The target was an ANR family transcriptional regulator from Pasteurella skyensis.

Target sequence: MSGIVQSANATIKKQLDAERKATYIYVAKQARDIENQKNERYLEAVNLWRKAAKLARNYKNRIYALNRAEFLEAWGERIYQREKQGL

Starting binder sequence: SIDEEEIKKELKKLLMKVLKFLDNKKGLEEIIAKLKKILEMLDDDDDDFWKLAIKHYIDDLKNIRDSGDPEFIKEAKKHLKKQVSILFEDEDDD

Folding the sequences together gives this model.
Amino acid sequence: MSGIVQSANATIKKQLDAERKATYIYVAKQARDIENQKNERYLEAVNLWRKAAKLARNYKNRIYALNRAEFLEAWGERIYQREKQGL
Amino acid sequence: SIDEEEIKKELKKLLMKVLKFLDNKKGLEEIIAKLKKILEMLDDDDDDFWKLAIKHYIDDLKNIRDSGDPEFIKEAKKHLKKQVSILFEDEDDD
């Protein structure tokens, strides 16, 4: 009984981990693409990087996404305003 | 075929040099070109995190190269240093 439940839980965890890995990359690509527009949508990129961080299973991927979100949140407006001025 | 582990070792060496030479715009262009070559050497799997990271490093270096804002450049260098340190931290250094 407990062995069967533990085996099922391990299988479900492996399936969830595989889905999260694929979803992390997809969301991170979206965040990068929006970030590179250098416009008002940088806040969407911040939110997408934070979403990617929640989906990351790998510690390095999670911290990478969180650091990017933090940077864009602090500096994204300066990038946007500079690009808007045509400079 | 291309050895992915060797490519990742070369990428680590290149990014550590980036951290040392971020003040040299001509050096930045050489590093960007090498990163683009490494990106082309990786397989075509769009789900590869290393391809995403390399594309992102190239974008950051271009922003630093093209920026005339010293305060942004200073903070972008700090951010890039954090990102490189985290991604290439030696997990095998017990």

All structures and binding outcomes described here were predicted by computation, not measured.

## Candidate 1: L52Y and E75F

The binder's Leu52, in helix 3, lay against target Ala28, Lys29 and Arg32, while Glu75, in helix 4, rested on target Trp75. Computed binding went down, and the edits were dropped. The complex could not be modelled reliably. Either ring may have been too bulky for its site.

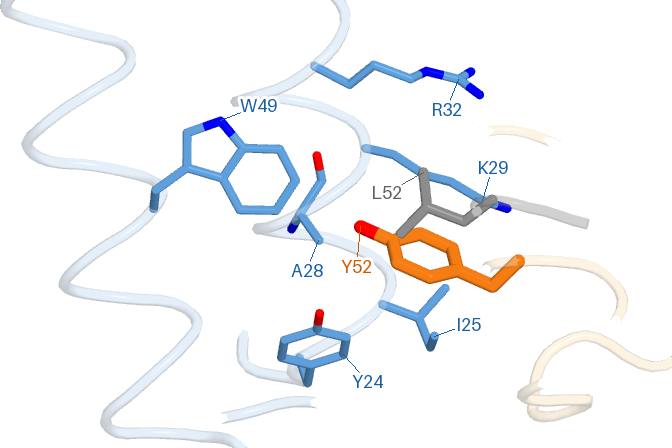
L52Y, with the old side chain in gray, the new one in orange, and target residues including Ala28, Lys29 and Arg32 in blue. Here and below, any dashes link polar atoms that lie close in one sampled model; only those that persist from model to model count as bonds in the text.

## Candidate 2: D46E and Y57W

The binder's loop residue Asp46 grazed target Lys29, and Tyr57 in helix 3 grazed target Tyr64. Predicted affinity was essentially unchanged, and neither edit was kept. Glu46 made a backbone hydrogen bond with Lys29, while Trp57 found no lasting partner. Both positions seemed peripheral.

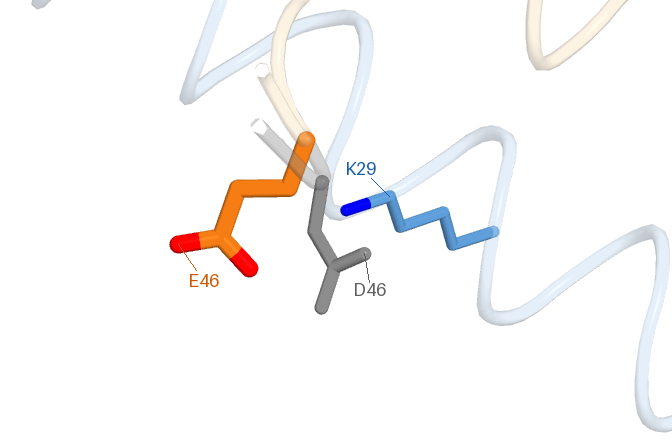
D46E beside target Lys29.

## Candidate 3: D47A and E89Q

These edits removed acidic groups from the binder's loops, where Asp47 leaned on target Ile25 and Glu89 made a backbone hydrogen bond with target Lys60. The candidate came out level in the prediction and was set aside. Ala47 lost touch with the target, and Gln89 only brushed target Tyr59 and Lys60, suggesting that the old contacts contributed little.

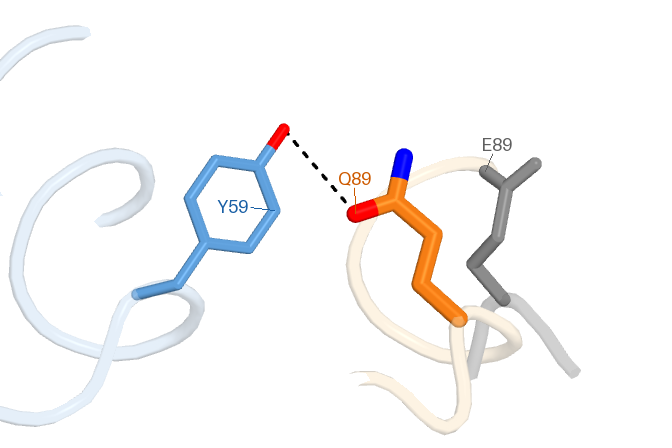
E89Q beside target Tyr59.

## Candidate 4: N63K and H79L

Binder Asn63, in helix 3, just reached target Lys38. Binder His79, in helix 4, sat against target Asn67, Arg68 and Phe71 and hydrogen-bonded to Arg68. The candidate was a poorer predicted binder and was discarded. No dependable binding arrangement emerged. Leucine cannot reproduce histidine's side-chain hydrogen bonding, a plausible cause, although the edits were not tested separately.

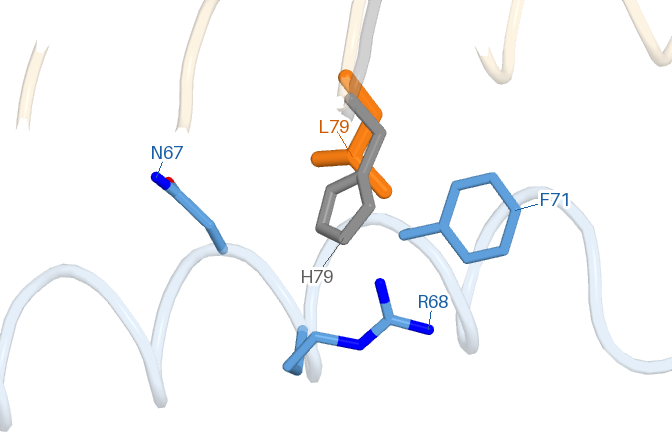
H79L with target Asn67, Arg68 and Phe71.

## Candidate 5: D60G

Asp60, in the binder's helix 3, formed a salt bridge with target Arg68 but also lay near the like charge of target Glu35. The edit brought a predicted loss and was not kept. The binder's placement became uncertain. Losing the bridge probably cost more than relieving the repulsion saved, and glycine may also have loosened the helix.

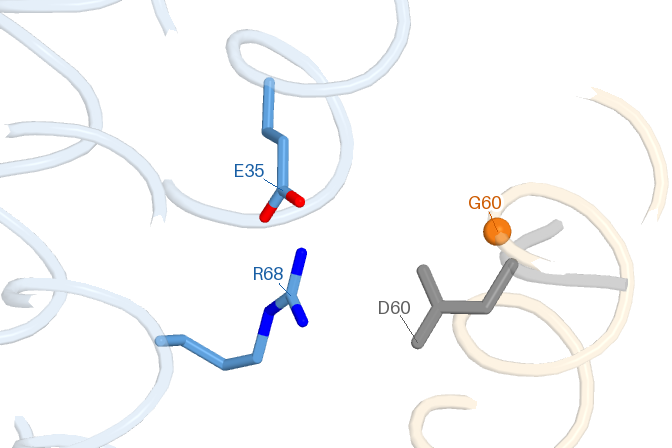
D60G with target Glu35 and Arg68.

## Candidate 6: Q83K

Gln83, in the binder's helix 4, lay against target Tyr64 and hydrogen-bonded to its backbone. Predicted affinity fell, so glutamine stayed. The modelled complex was too uncertain to show new contacts. Lysine may have brought an unwelcome positive charge close to target Arg68.

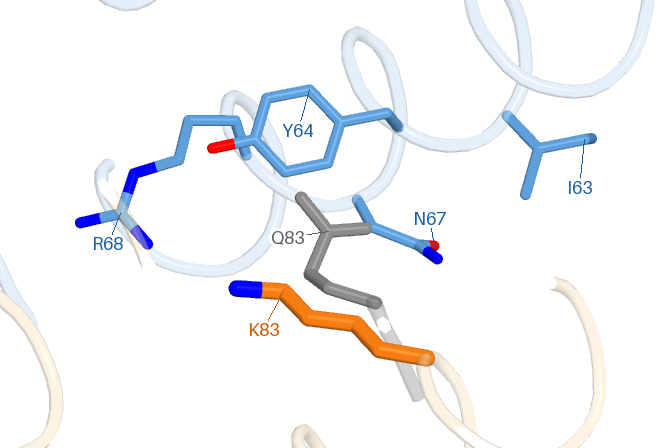
Q83K with target Ile63, Tyr64, Asn67 and Arg68.

## Candidate 7: F72Y

Phe72, in the binder's helix 4, nestled against target Phe71, Trp75 and Ile79. Computed binding went up, making this the best design so far. Tyr72 kept the same partners, so the contacts did not explain the gain. Its hydroxyl may have suited a partly exposed site while the ring preserved the aromatic packing.

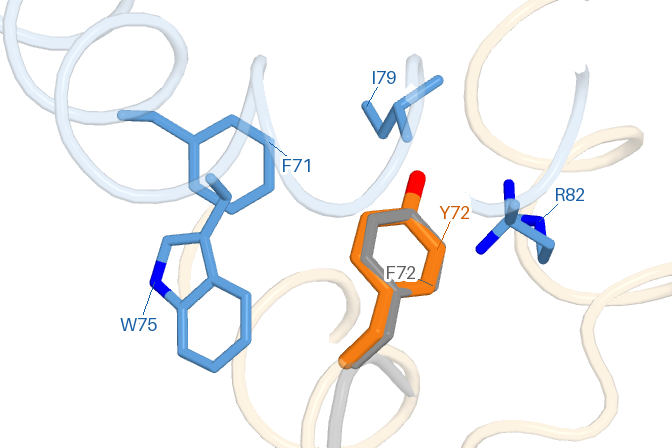
F72Y with target Phe71, Trp75, Ile79 and Arg82.

## Candidate 8: H56I and I86T

In the design carrying F72Y, His56 of helix 3 touched target Arg32, Trp49, Tyr64 and Arg68 and hydrogen-bonded to Tyr64. Ile86 of helix 4 touched target Lys60 and Ile63. The candidate came out ahead in the prediction, and both edits were carried forward.

Ile56 retained contact with Arg32, Trp49 and Tyr64, and Thr86 stayed against Ile63 while hydrogen-bonding to target Asn67. Elsewhere, binder Glu4 gained a salt bridge with Lys60, and binder Gln83 lost its hydrogen bond to Tyr64. A nonpolar side chain beside the aromatic rings and a hydroxyl near Asn67 were both plausible benefits, but neither was isolated.

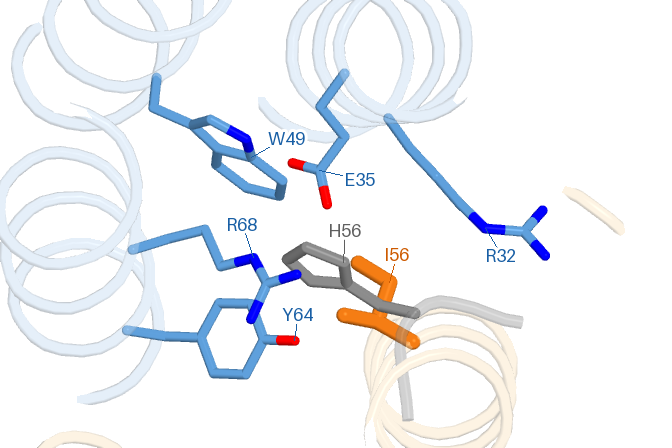
H56I with target Arg32, Glu35, Trp49, Tyr64 and Arg68.

## Candidate 9: Y72L and Q83L

In helix 4 of the best design so far, Tyr72 rested on target Trp75 and Gln83 on target Tyr64. Predicted affinity fell sharply, and both edits were dropped. Leu72 touched target Arg78 and Ile79 instead, while Leu83 remained on Tyr64. Distant contacts with target Lys29 and Lys60 also changed. Losing the ring against Trp75 may have unsettled the binder, though leucine at 83 could have shared the blame.

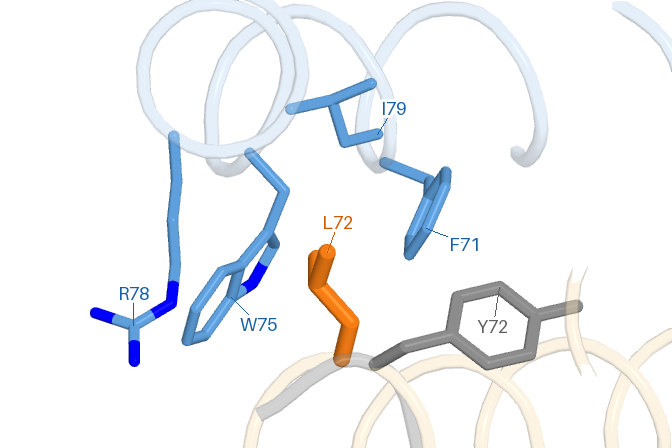
Y72L with target Phe71, Trp75, Arg78 and Ile79.

## Candidate 10: D47L and K82Y

The binder's Asp47 now touched target Ile25 and formed a salt bridge with target Lys29. Its Lys82, in helix 4, touched target Asn67 and paired with target Glu70. Computed binding went down, and the candidate was set aside. Neither new side chain held a contact. Since removing Asp47 had been tolerated in candidate 3, the lost Lys82 bridge was the likelier cause, though that earlier design differed.

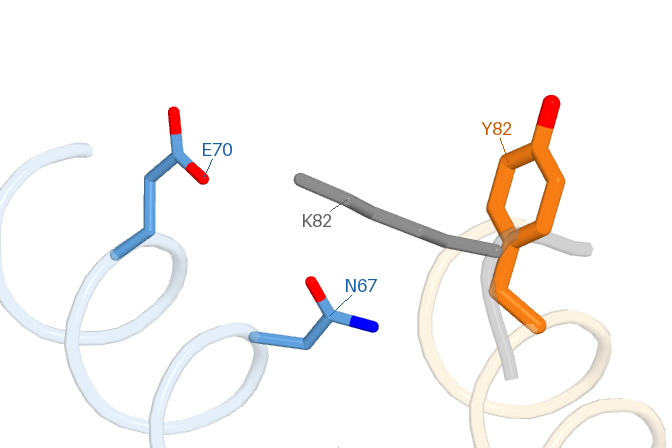
K82Y with target Asn67 and Glu70.

## Candidate 11: D46T and H79V

Binder Asp46 made a backbone hydrogen bond with target Lys29, and binder His79 still lay among target Asn67, Arg68 and Phe71, hydrogen-bonded to Arg68. The result was a large predicted loss, and neither edit was retained. The binder could not be placed with confidence. As in candidate 4, an aliphatic residue had replaced His79, suggesting that its polar ring mattered, although each candidate carried another edit.

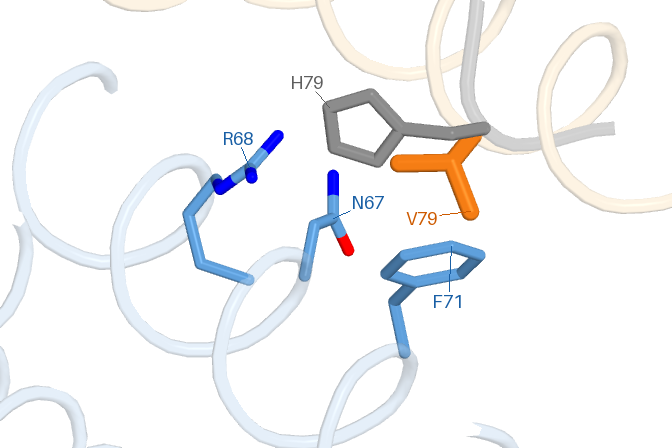
H79V with target Asn67, Arg68 and Phe71.

## Candidate 12: N63K and E75D

Binder Asn63 was hydrogen-bonded to target Lys38, while binder Glu75 only skimmed target Phe71 and Ala74. Predicted affinity rose, and this became the best design so far.

Lys63 hydrogen-bonded to target Asn36. Asp75 settled against target Phe71 and Trp75 and formed a salt bridge with target Arg78. The shorter acid may have positioned its charge better, though either edit could have supplied the gain. Lysine's acceptance here also pointed toward H79L as the problem in candidate 4.

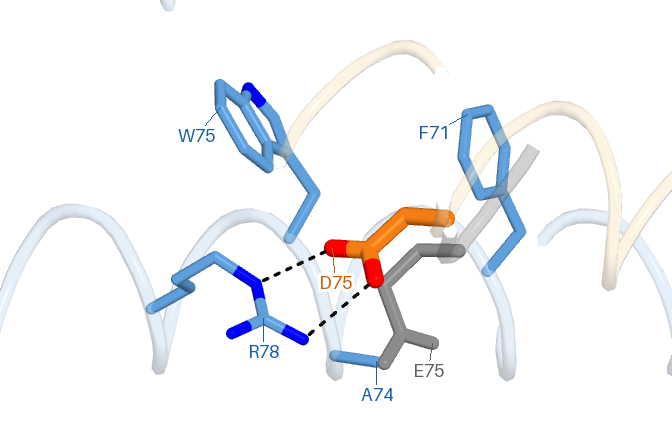
E75D with target Phe71, Ala74, Trp75 and Arg78.

## Candidate 13: K55E and D90P

Lys55, in the binder's helix 3, lay alongside target Arg32, and its loop residue Asp90 had no lasting contact. Computed binding held steady, and the edits were not adopted. Glu55 formed a salt bridge with Arg32, while Pro90 remained unengaged. Exposed charge pairs compete with water, which may explain why the new one brought no clear benefit.

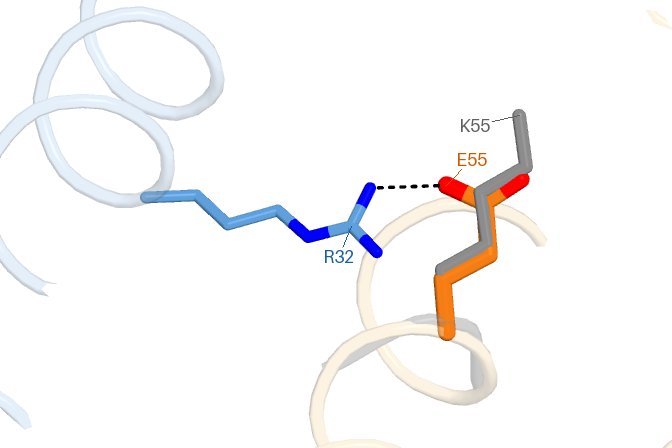
K55E beside target Arg32.

## Candidate 14: E91N

Glu91, in the binder's terminal loop, had no persistent partner on the target. The prediction stayed about the same, and glutamate was retained. Asn91 was equally detached, consistent with a position outside the interface.

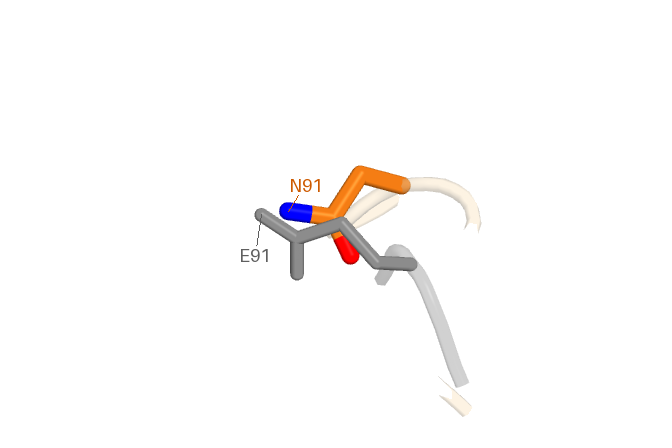
E91N, with no target residue close enough to be drawn.

## Candidate 15: D69H and Q83S

The binder's loop residue Asp69 formed a salt bridge with target Arg82, and its Gln83 lay against target Tyr64. This candidate came out behind in the prediction and was discarded. His69 still touched Arg82 but without the charge pairing, and Ser83 scarcely reached Tyr64. Binder Ala53 also lost contact with Tyr64, as did binder Asp75 with target Trp75. Both the missing bridge and the thinner packing may have contributed.

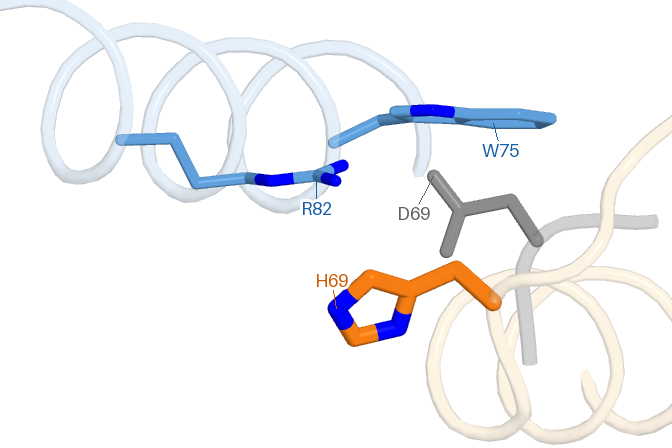
D69H with target Trp75 and Arg82.

## Candidate 16: A53Q

Ala53, in the binder's helix 3, sat against target Tyr64. The edit gave a poorer predicted binder, so alanine stayed. Gln53 touched Tyr64 and added a hydrogen bond to it, but binder Phe49 lost that ring and gained contact with target Ile25. The longer side chain probably displaced packing worth more than the new bond.

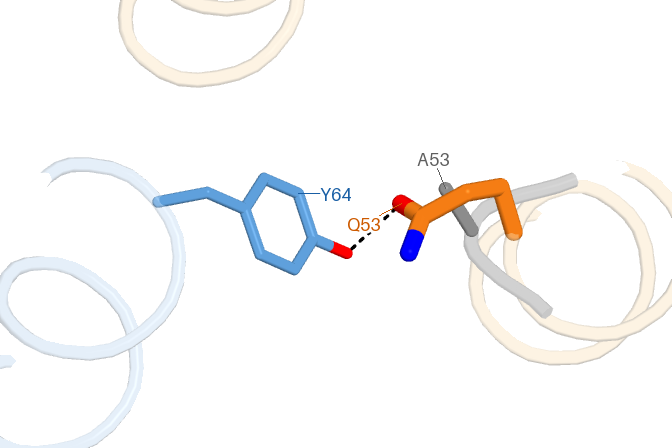
A53Q beside target Tyr64.

## The final design and the target's preferences

Candidate 12 was the best overall, carrying H56I, N63K, F72Y, E75D and I86T. It was a far better predicted binder than the starting design, and its interface was modelled with confidence.

Final binder sequence: SIDEEEIKKELKKLLMKVLKFLDNKKGLEEIIAKLKKILEMLDDDDDDFWKLAIKIYIDDLKKIRDSGDPEYIKDAKKHLKKQVSTLFEDEDDD

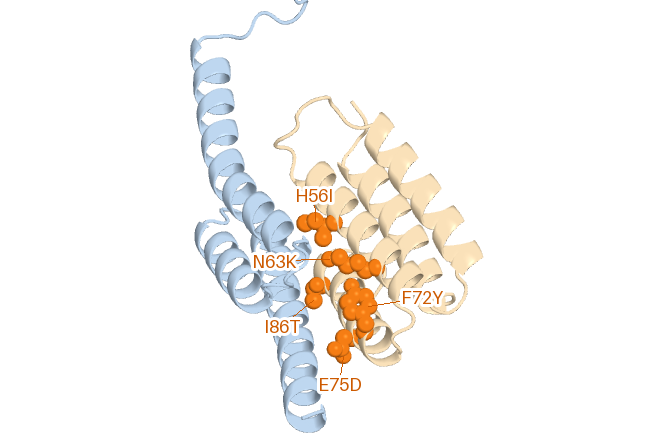
The whole final complex, with the target in pale blue, the binder in pale orange and the side chains that differ from the start as orange spheres.

The predictions favored an interface carried by binder helices 3 and 4. Around target Tyr64, they favored close packing from Phe49, a small Ala53, a nonpolar Ile56, Gln83 and Leu87, with Leu52 nearby against target Ala28 and Lys29. At target Phe71 and Trp75, they favored an aromatic residue at binder position 72, tyrosine over phenylalanine.

The favored polar residues matched their neighbors. Binder Asp59, Asp60, Asp69 and Asp75 paired with target Arg32, Arg68, Arg82 and Arg78, respectively, and binder Lys82 paired with target Glu70. Binder His79 and Thr86 hydrogen-bonded to target Asn67, His79 also to Arg68, and binder Lys63 to target Asn36. Many of these preferences rested on paired edits or on modelled contacts alone.

The predictions argued most directly against glycine at binder position 60, lysine at 83 and glutamine at 53. Paired edits also cautioned against aliphatic residues at 72 or 79, new rings at 52 or 75, other replacements of Gln83, and loss of the charges at 69 or 82. Edits at positions 89 to 91 made little predicted difference, and an added hydrogen bond or salt bridge did not by itself ensure a predicted gain.